# Recognition of a DUF2442 domain by a nanobody

The target was a DUF2442 domain-containing protein from Leptolyngbyaceae, possibly one domain of it, and the binder was a nanobody (VHH).

Target sequence: MKLNEAVAVRYRRETKAVVVSFADGSQSSWPVRLLEMTKRTDDGYVAIAPNDDELSAVELFGSDAIVWDELGQIFRIEDLQNHIYGRKAWMESLSASVVS

Starting nanobody: DVQLQESGGGSVQAGGSLTLSCTASGLDLKTRIVGWYRQAPGKERELIATILPKGSTYYKDSVQGRFIITRDNTGDNTKSTVTLQMNRLKPEDTAVYYCNTKRKGSTVYTWGQGTRVTVSS

A model of the two together, with the target as the first chain:
């Protein structure tokens, strides 16, 4: 099966989600609240909550990653497609908040 | 018209180290997103490490802790170099390695010729 290449990315304020468009015309959408957003400090990385203007600056790096340069954030599209949105501790916190 | 050049490849025994370099004619890498990719025989090219203009880095899990991407800021904006320090190399790391860059807000980028890395057990 051929790799379905990402060709565009945008942030939608209405849904608070990043949307990736693929060469076959399909799209994938991820609410930003799922993504582990951090910034580097002298003591390591701390969580941030970017606003809509900051989130709108998302860009595509090749067909492989989405990037917020001003926020220092990179998410590989393959990871997002496999439901990997951050480090292990972040992923565990997301699982704990899901109620069936 | 932009030409990327990868260098530093070669053959090493498992457990060894190599340093790859990425340079560019006609552009300054300091202000760009730079990624290292690799393509093993019979496989698709994969992104393994990325450095952002402001210095944040990301690594694929398979190389995390062993590979280090850095940007050498020598003070001349036309001579920035991005390097990939590869430590504790494994036979699975055998591949042709490429760097690539992207201007912020652009979808156009240029592939270099690559540099071959062979890791023997």
């Amino acid at each position: 099966m051929k790799l379905n290449e990402a060709v565009a990315v945008r942030y939608r304020r209405e849904t608070k989600a990043v949307v990736v468009s693929f060469a076959d015309g399909s799209q994938s959408s991820w609410p930003v609240r799922l993504l582990e957003m951090t910034k580097r400090t002298d003591d390591g990385y701390v969580a941030i909550a970017p606003n809509d203007d900051e989130l709108s600056a998302v860009e595509l790096f090749g067909s492989d990653a989405i990037v917020w340069d001003e926020l220092g954030q990179i998410f590989r599209i393959e990871d997002l497609q496999n439901h990997i949105y951050g480090r292990k501790a972040w992923m565990e916190s997301l699982s704990a908040s899901v109620v069936s | 018209d932009v030409q990327l050049q990868e260098s530093g490849g070669g053959s090493v025994q498992a457990g060894g180290s190599l340093t790859l370099s990425c340079t560019a004619s006609g552009l300054d890498l300091k202000t760009r997103i730079v990624g290292w990719y690799r393509q093993a025989p019979g496989k698709e090219r994969e992104l393994i490490a990325t450095i952002l203009p402001k210095g944040s880095t990301y690594y694929k899990d398979s190389v995390q802790g062993r590979f280090i991407i850095t940007r050498d800021n020598t003070g001349d904006n036309t001579k920035s170099t991005v390097t990939l320090q590869m430590n504790r190399l494994k036979p699975e790391d055998t591949a042709v390695y490429y760097c690539n860059t992207k201007r912020k807000g652009s979808t156009v980028y240029t592939w270099g010729q690559g540099t071959r890395v062979t890791v023997s057990s």

Numbering runs sequentially along each chain and follows no antibody scheme. All structures and outcomes were computed, and none was measured.

The site centred on a hydrophobic patch formed by the target's strand residues F61, V67 and I74, bordered by the acidic E59, D64, D69 and E70. The nanobody covered this patch with I33 of CDR1, framework residues Y37 and L47, and T50, L52 and Y58 of CDR2. Its CDR3 lay along target residues E59 to G62, and its K54 and K104 formed salt bridges with target E70.

Each variant was built from and compared with the reference, the best design up to that point. All replacements were in the nanobody.

## P53A

P53A in CDR2 ranked level with the reference and was not kept. Proline had rested against target D69, which alanine hardly reached. Meanwhile, binder L52 gained contact with target Q73, and binder Y109 hydrogen-bonded to the backbone of target L60, perhaps offsetting the loss.

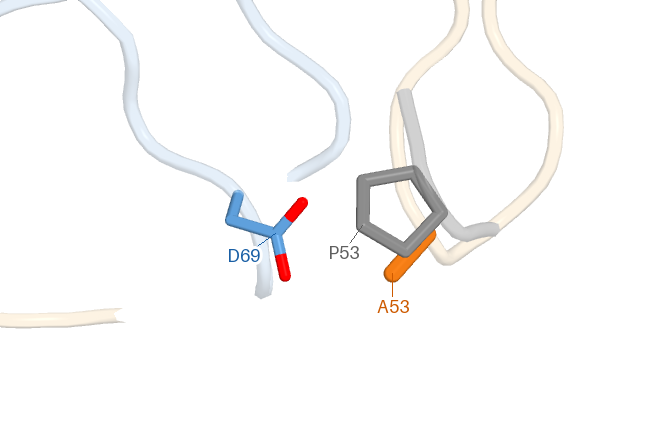
P53A is shown beside target D69, with the old side chain gray, the new one orange and the target blue. Here and below, any dashes link polar atoms that lie close in one sampled model; a bond that most other predictions lack is treated as absent in the text.

## G35L and K54N

With G35L and K54N, the variant scored far below the reference. It could not be placed reliably on the target. Asparagine removed the charge that had paired with target E70, while leucine added bulk at a CDR1 glycine near target F61. Either could have been responsible.

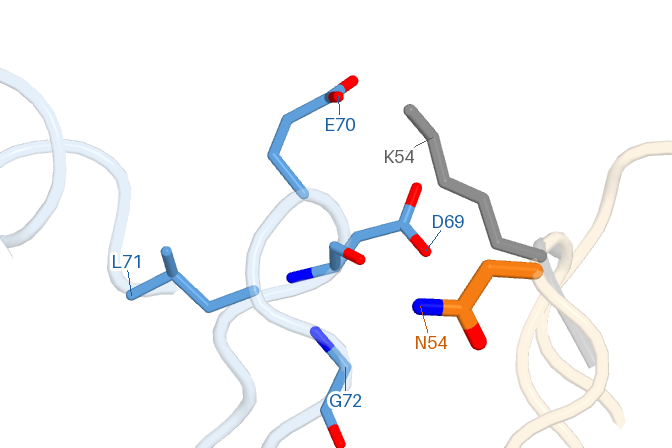
K54N is overlaid on the earlier pose, near target D69, E70, L71 and G72.

## T50R

T50R was predicted to impair binding severely. Threonine had lain against target I74, and no dependable complex emerged with arginine. A long, charged side chain was probably hard to accommodate over the hydrophobic patch.

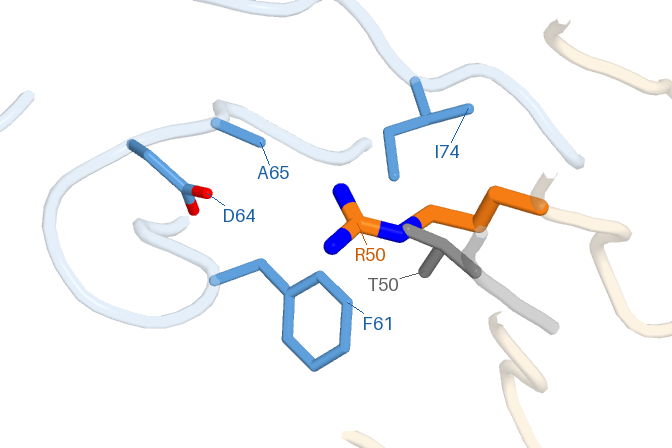
T50R is shown with target F61, D64, A65 and I74.

## I33Y

I33Y came out ahead in the prediction and became the reference. Tyrosine preserved isoleucine's packing against target F61 and V67 and added a hydrogen bond to target E59. A ring tipped with a hydroxyl plausibly suited this boundary between nonpolar and acidic surface. Elsewhere, binder L52 and K54 gained contacts with target D69, although the losses included binder Y37's hydrogen bond to target D64.

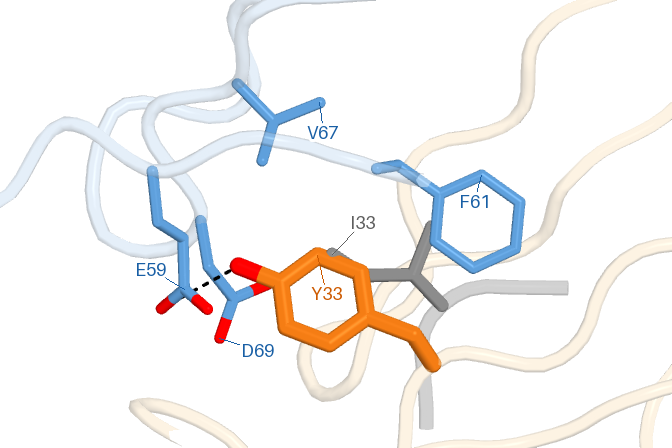
I33Y is shown among target E59, F61, V67 and D69.

## Y33R, G35L, Y58F and N100F

Combining Y33R, G35L, Y58F and N100F gave a variant that ranked far lower. Its position on the target was uncertain. The replacements removed the ring over target F61 and V67, deleted the hydroxyl from a tyrosine hydrogen-bonded to target R76, and enlarged the residues at 35 and 100 near target F61. Their effects could not be separated.

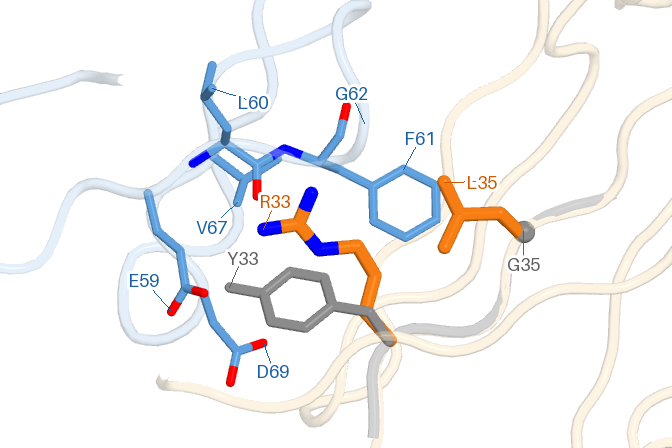
Y33R and G35L are overlaid on the earlier pose, near target E59, F61, V67 and D69.

## V34S and K54Y

The pair V34S and K54Y scored below the reference. Position 34 only grazed target F61 in either form. Y54 retained lysine's packing against target D69 and E70 and its backbone hydrogen bond to D69, but lost the salt bridge to E70. That loss was a plausible cause, though serine may also have disturbed the nanobody's own packing.

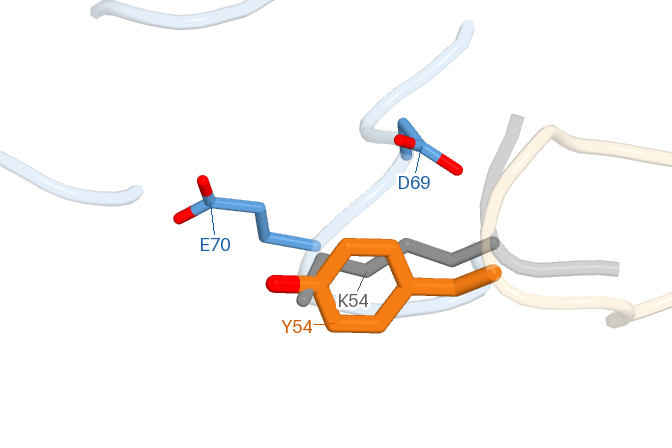
K54Y is shown beside target D69 and E70.

## K102F

K102F in CDR3 was predicted to diminish binding sharply. Lysine had formed a salt bridge with target E59, and the phenylalanine variant found no convincing placement. Despite the nearby hydrophobic patch, this position appeared to prefer a flexible, positive side chain.

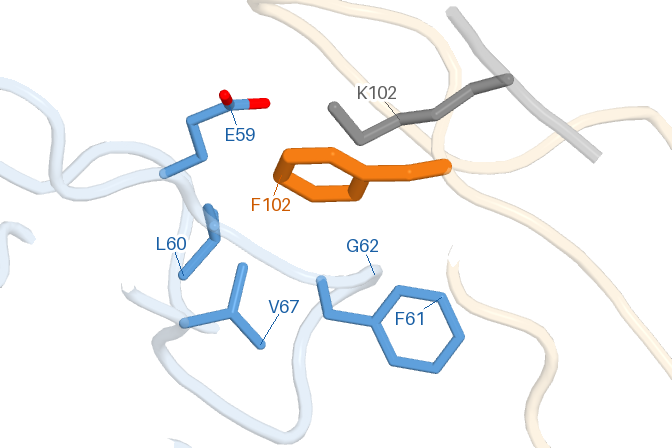
K102F is shown with target E59, L60, F61, G62 and V67.

## Y58S

Y58S ranked higher and joined I33Y in the reference. Tyrosine had touched target I74 and R76 and hydrogen-bonded to the latter, whereas serine touched only I74. These local losses did not explain the gain. The smaller residue may have let the nanobody settle differently, since binder Y37 recovered its hydrogen bond to target D64 and binder Y33 reached target D69.

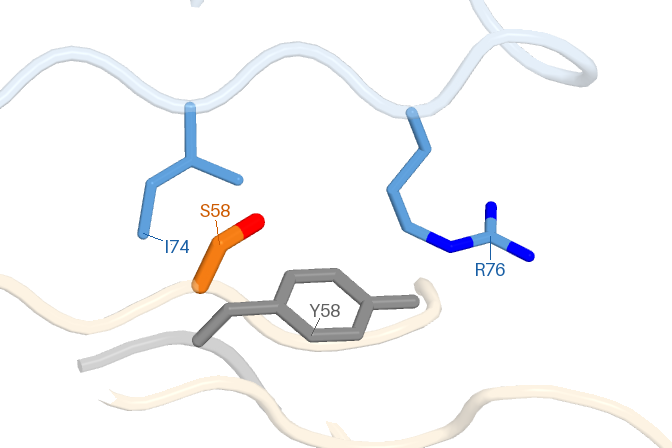
Y58S is shown beside target I74 and R76.

## T50N

T50N left predicted binding essentially unchanged, and the reference stood. Threonine had contacted target F61 and I74, while asparagine kept only F61. Some neighbouring packing also disappeared. Set against T50R, this suggested that the position tolerated a modest, neutral side chain.

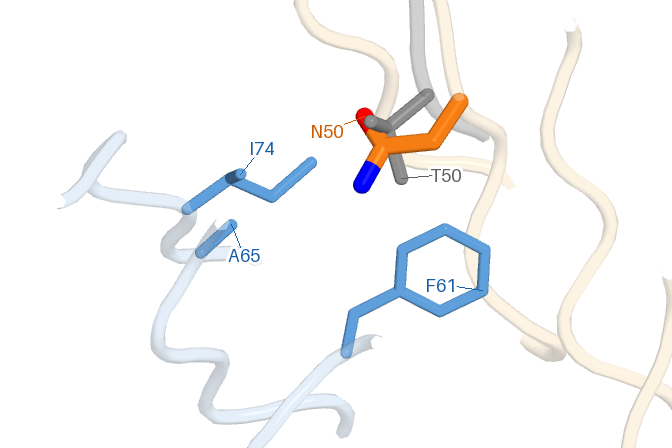
T50N is shown with target F61, A65 and I74.

## L52P and Y109I

Together, L52P and Y109I came out far behind in the prediction. No trustworthy arrangement was found. Leucine had spanned target V67, D69, G72 and I74, while tyrosine had covered target F61 and G62 and hydrogen-bonded to the G62 backbone. Losing either set of contacts could have mattered, and proline may also have distorted CDR2.

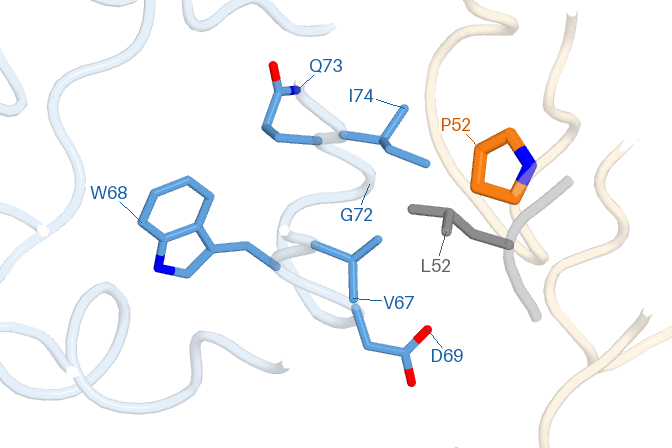
L52P is shown near target V67, D69, G72 and I74.

## Y33H, P53S, S58K and Y109L

The variant carrying Y33H, P53S, S58K and Y109L ranked lower. On the target, E59 gained a hydrogen bond from binder H33, D69 from binder S53, and the I74 backbone from binder K58. However, L109 lost tyrosine's hold on target F61 and G62, and binder K60 lost a salt bridge to target E78. The new bonds apparently failed to compensate, though no single replacement could be blamed.

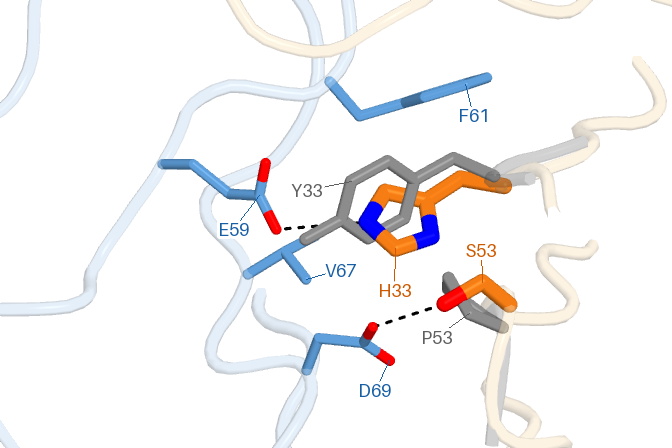
Y33H and P53S are shown with target E59, F61, V67 and D69.

## G35H and L52F

G35H with L52F scored far below the reference. The complex was too uncertain to interpret. Phenylalanine may have fitted poorly into leucine's place by target V67 and I74, or histidine may have crowded the space near target F61. Like the G35L variants, this one enlarged position 35 alongside another change, so the case for glycine was only suggestive.

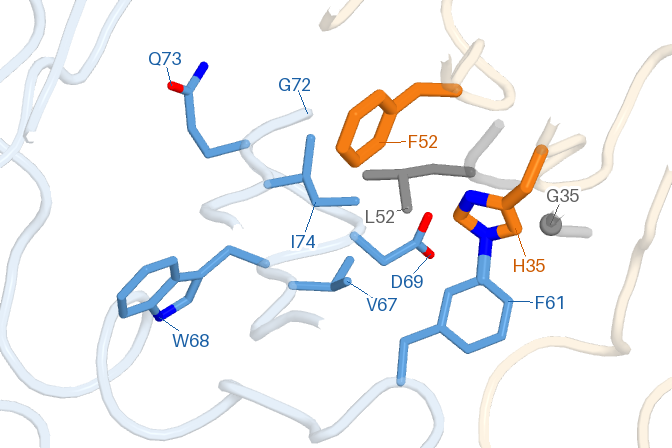
L52F and G35H are shown near target F61, V67, D69, G72 and I74.

## L52E

L52E was predicted to impair binding greatly. The variant had no well-defined placement. Glutamate would have brought a charge onto target V67 and I74, where leucine had packed, and close to target D69. Both the cost of burying a charge and repulsion were likely contributors.

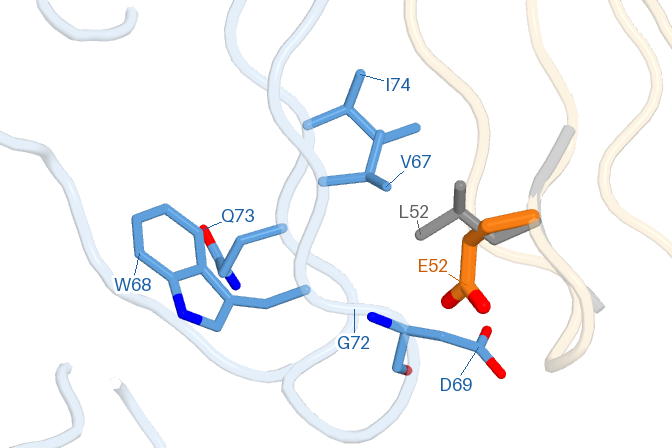
L52E is overlaid on the earlier pose, near target V67, D69, G72 and I74.

## P53T and S56A

P53T and S56A were together predicted to boost binding, and both entered the reference. Where proline had simply touched target D69, threonine also hydrogen-bonded to it through backbone and side chain, while binder K54 gave up its contacts there. Alanine stayed against target G72 without serine's hydrogen bond. Threonine's backbone NH and hydroxyl, both absent from proline, offered a reasonable explanation, but neither replacement was tested alone.

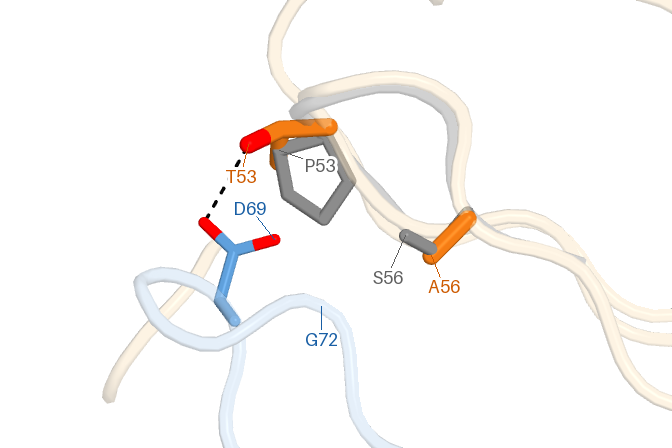
S56A and P53T are shown beside target D69 and G72.

## Y33W

Y33W came out behind in the prediction. Tryptophan covered the same target residues, E59, F61, V67 and D69, but hydrogen-bonded to D69 instead of E59. Binder L52 lost its packing against target D69, and binder T53 its backbone bond there, suggesting that the larger ring interfered with CDR2.

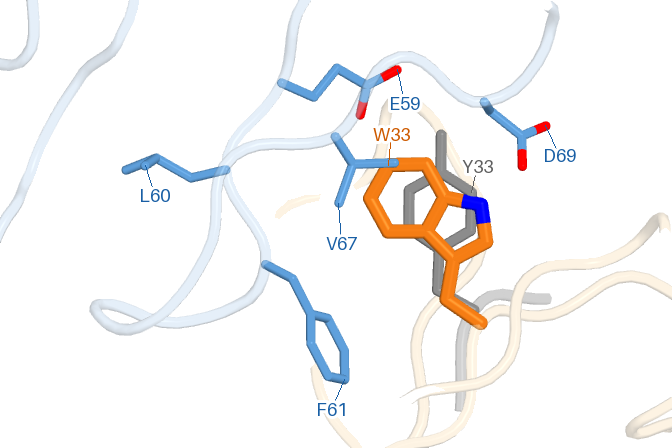
Y33W is shown among target E59, L60, F61, V67 and D69.

## K30R, Y33I, N100P and K104A

The combination of K30R, Y33I, N100P and K104A scored above the reference and replaced it. Position 30 had no persistent target contact before or after, and position 100 still only skimmed target F61. The restored I33 touched target F61 and D69 but gave up E59 and V67. A104 remained against target D69, without lysine's salt bridges to D69 and E70. These contacts did not account for the improvement; a change in loop shape was one possibility.

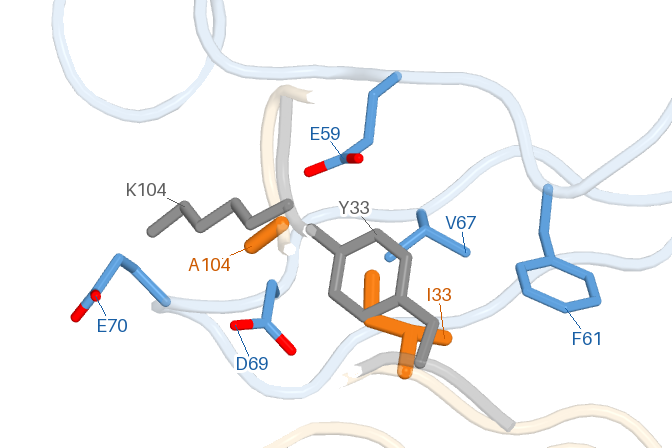
Y33I and K104A are shown with target E59, F61, V67, D69 and E70.

## I33D

I33D ranked far lower. Aspartate still touched target F61, but replaced isoleucine's packing against target D69 with a nearby like charge. Binder L52 lost contact with D69, and binder T53 lost its hydrogen bonds to it, consistent with repulsion unsettling CDR2.

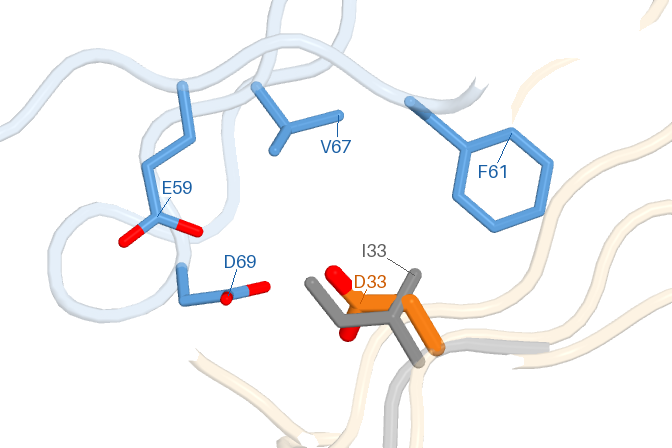
I33D is shown among target E59, F61, V67 and D69.

## The resulting design and the target's preferences

The best design carried K30R, P53T, S56A, Y58S, N100P and K104A. It ranked far higher than the starting nanobody, and its interface was predicted with confidence.

Final nanobody: DVQLQESGGGSVQAGGSLTLSCTASGLDLRTRIVGWYRQAPGKERELIATILTKGATSYKDSVQGRFIITRDNTGDNTKSTVTLQMNRLKPEDTAVYYCPTKRAGSTVYTWGQGTRVTVSS

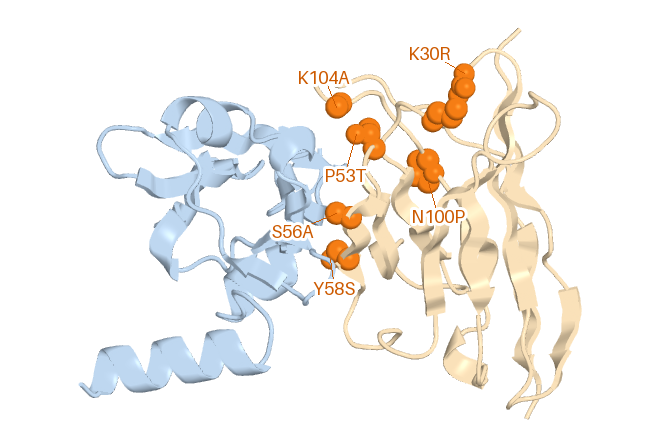
The whole complex is shown with the target pale blue, the nanobody pale orange and the side chains that differ from the start as orange spheres.

The predictions favored uncharged cover over target F61, V67 and I74: leucine at binder position 52, isoleucine or tyrosine at 33, and a modest neutral residue at 50. Binder Y37, L47 and Y109 completed the packing around target F61, with the tyrosines hydrogen-bonding to target D64 and G62, respectively. At binder position 58, serine was preferred to tyrosine.

Along the acidic border, they favored binder K102 opposite target E59 and, on the weaker evidence of combined replacements, binder K54 opposite E70 and a hydrogen-bonding T53 beside D69. The charge at binder position 104 was dispensable in the final combination.

The clearest things to avoid, according to the predictions, were acidic residues at binder positions 33 and 52, arginine at 50 and phenylalanine at 102, followed by tryptophan at 33. Enlarging G35 or making Y109 aliphatic also accompanied poorer rankings, although neither change was examined alone.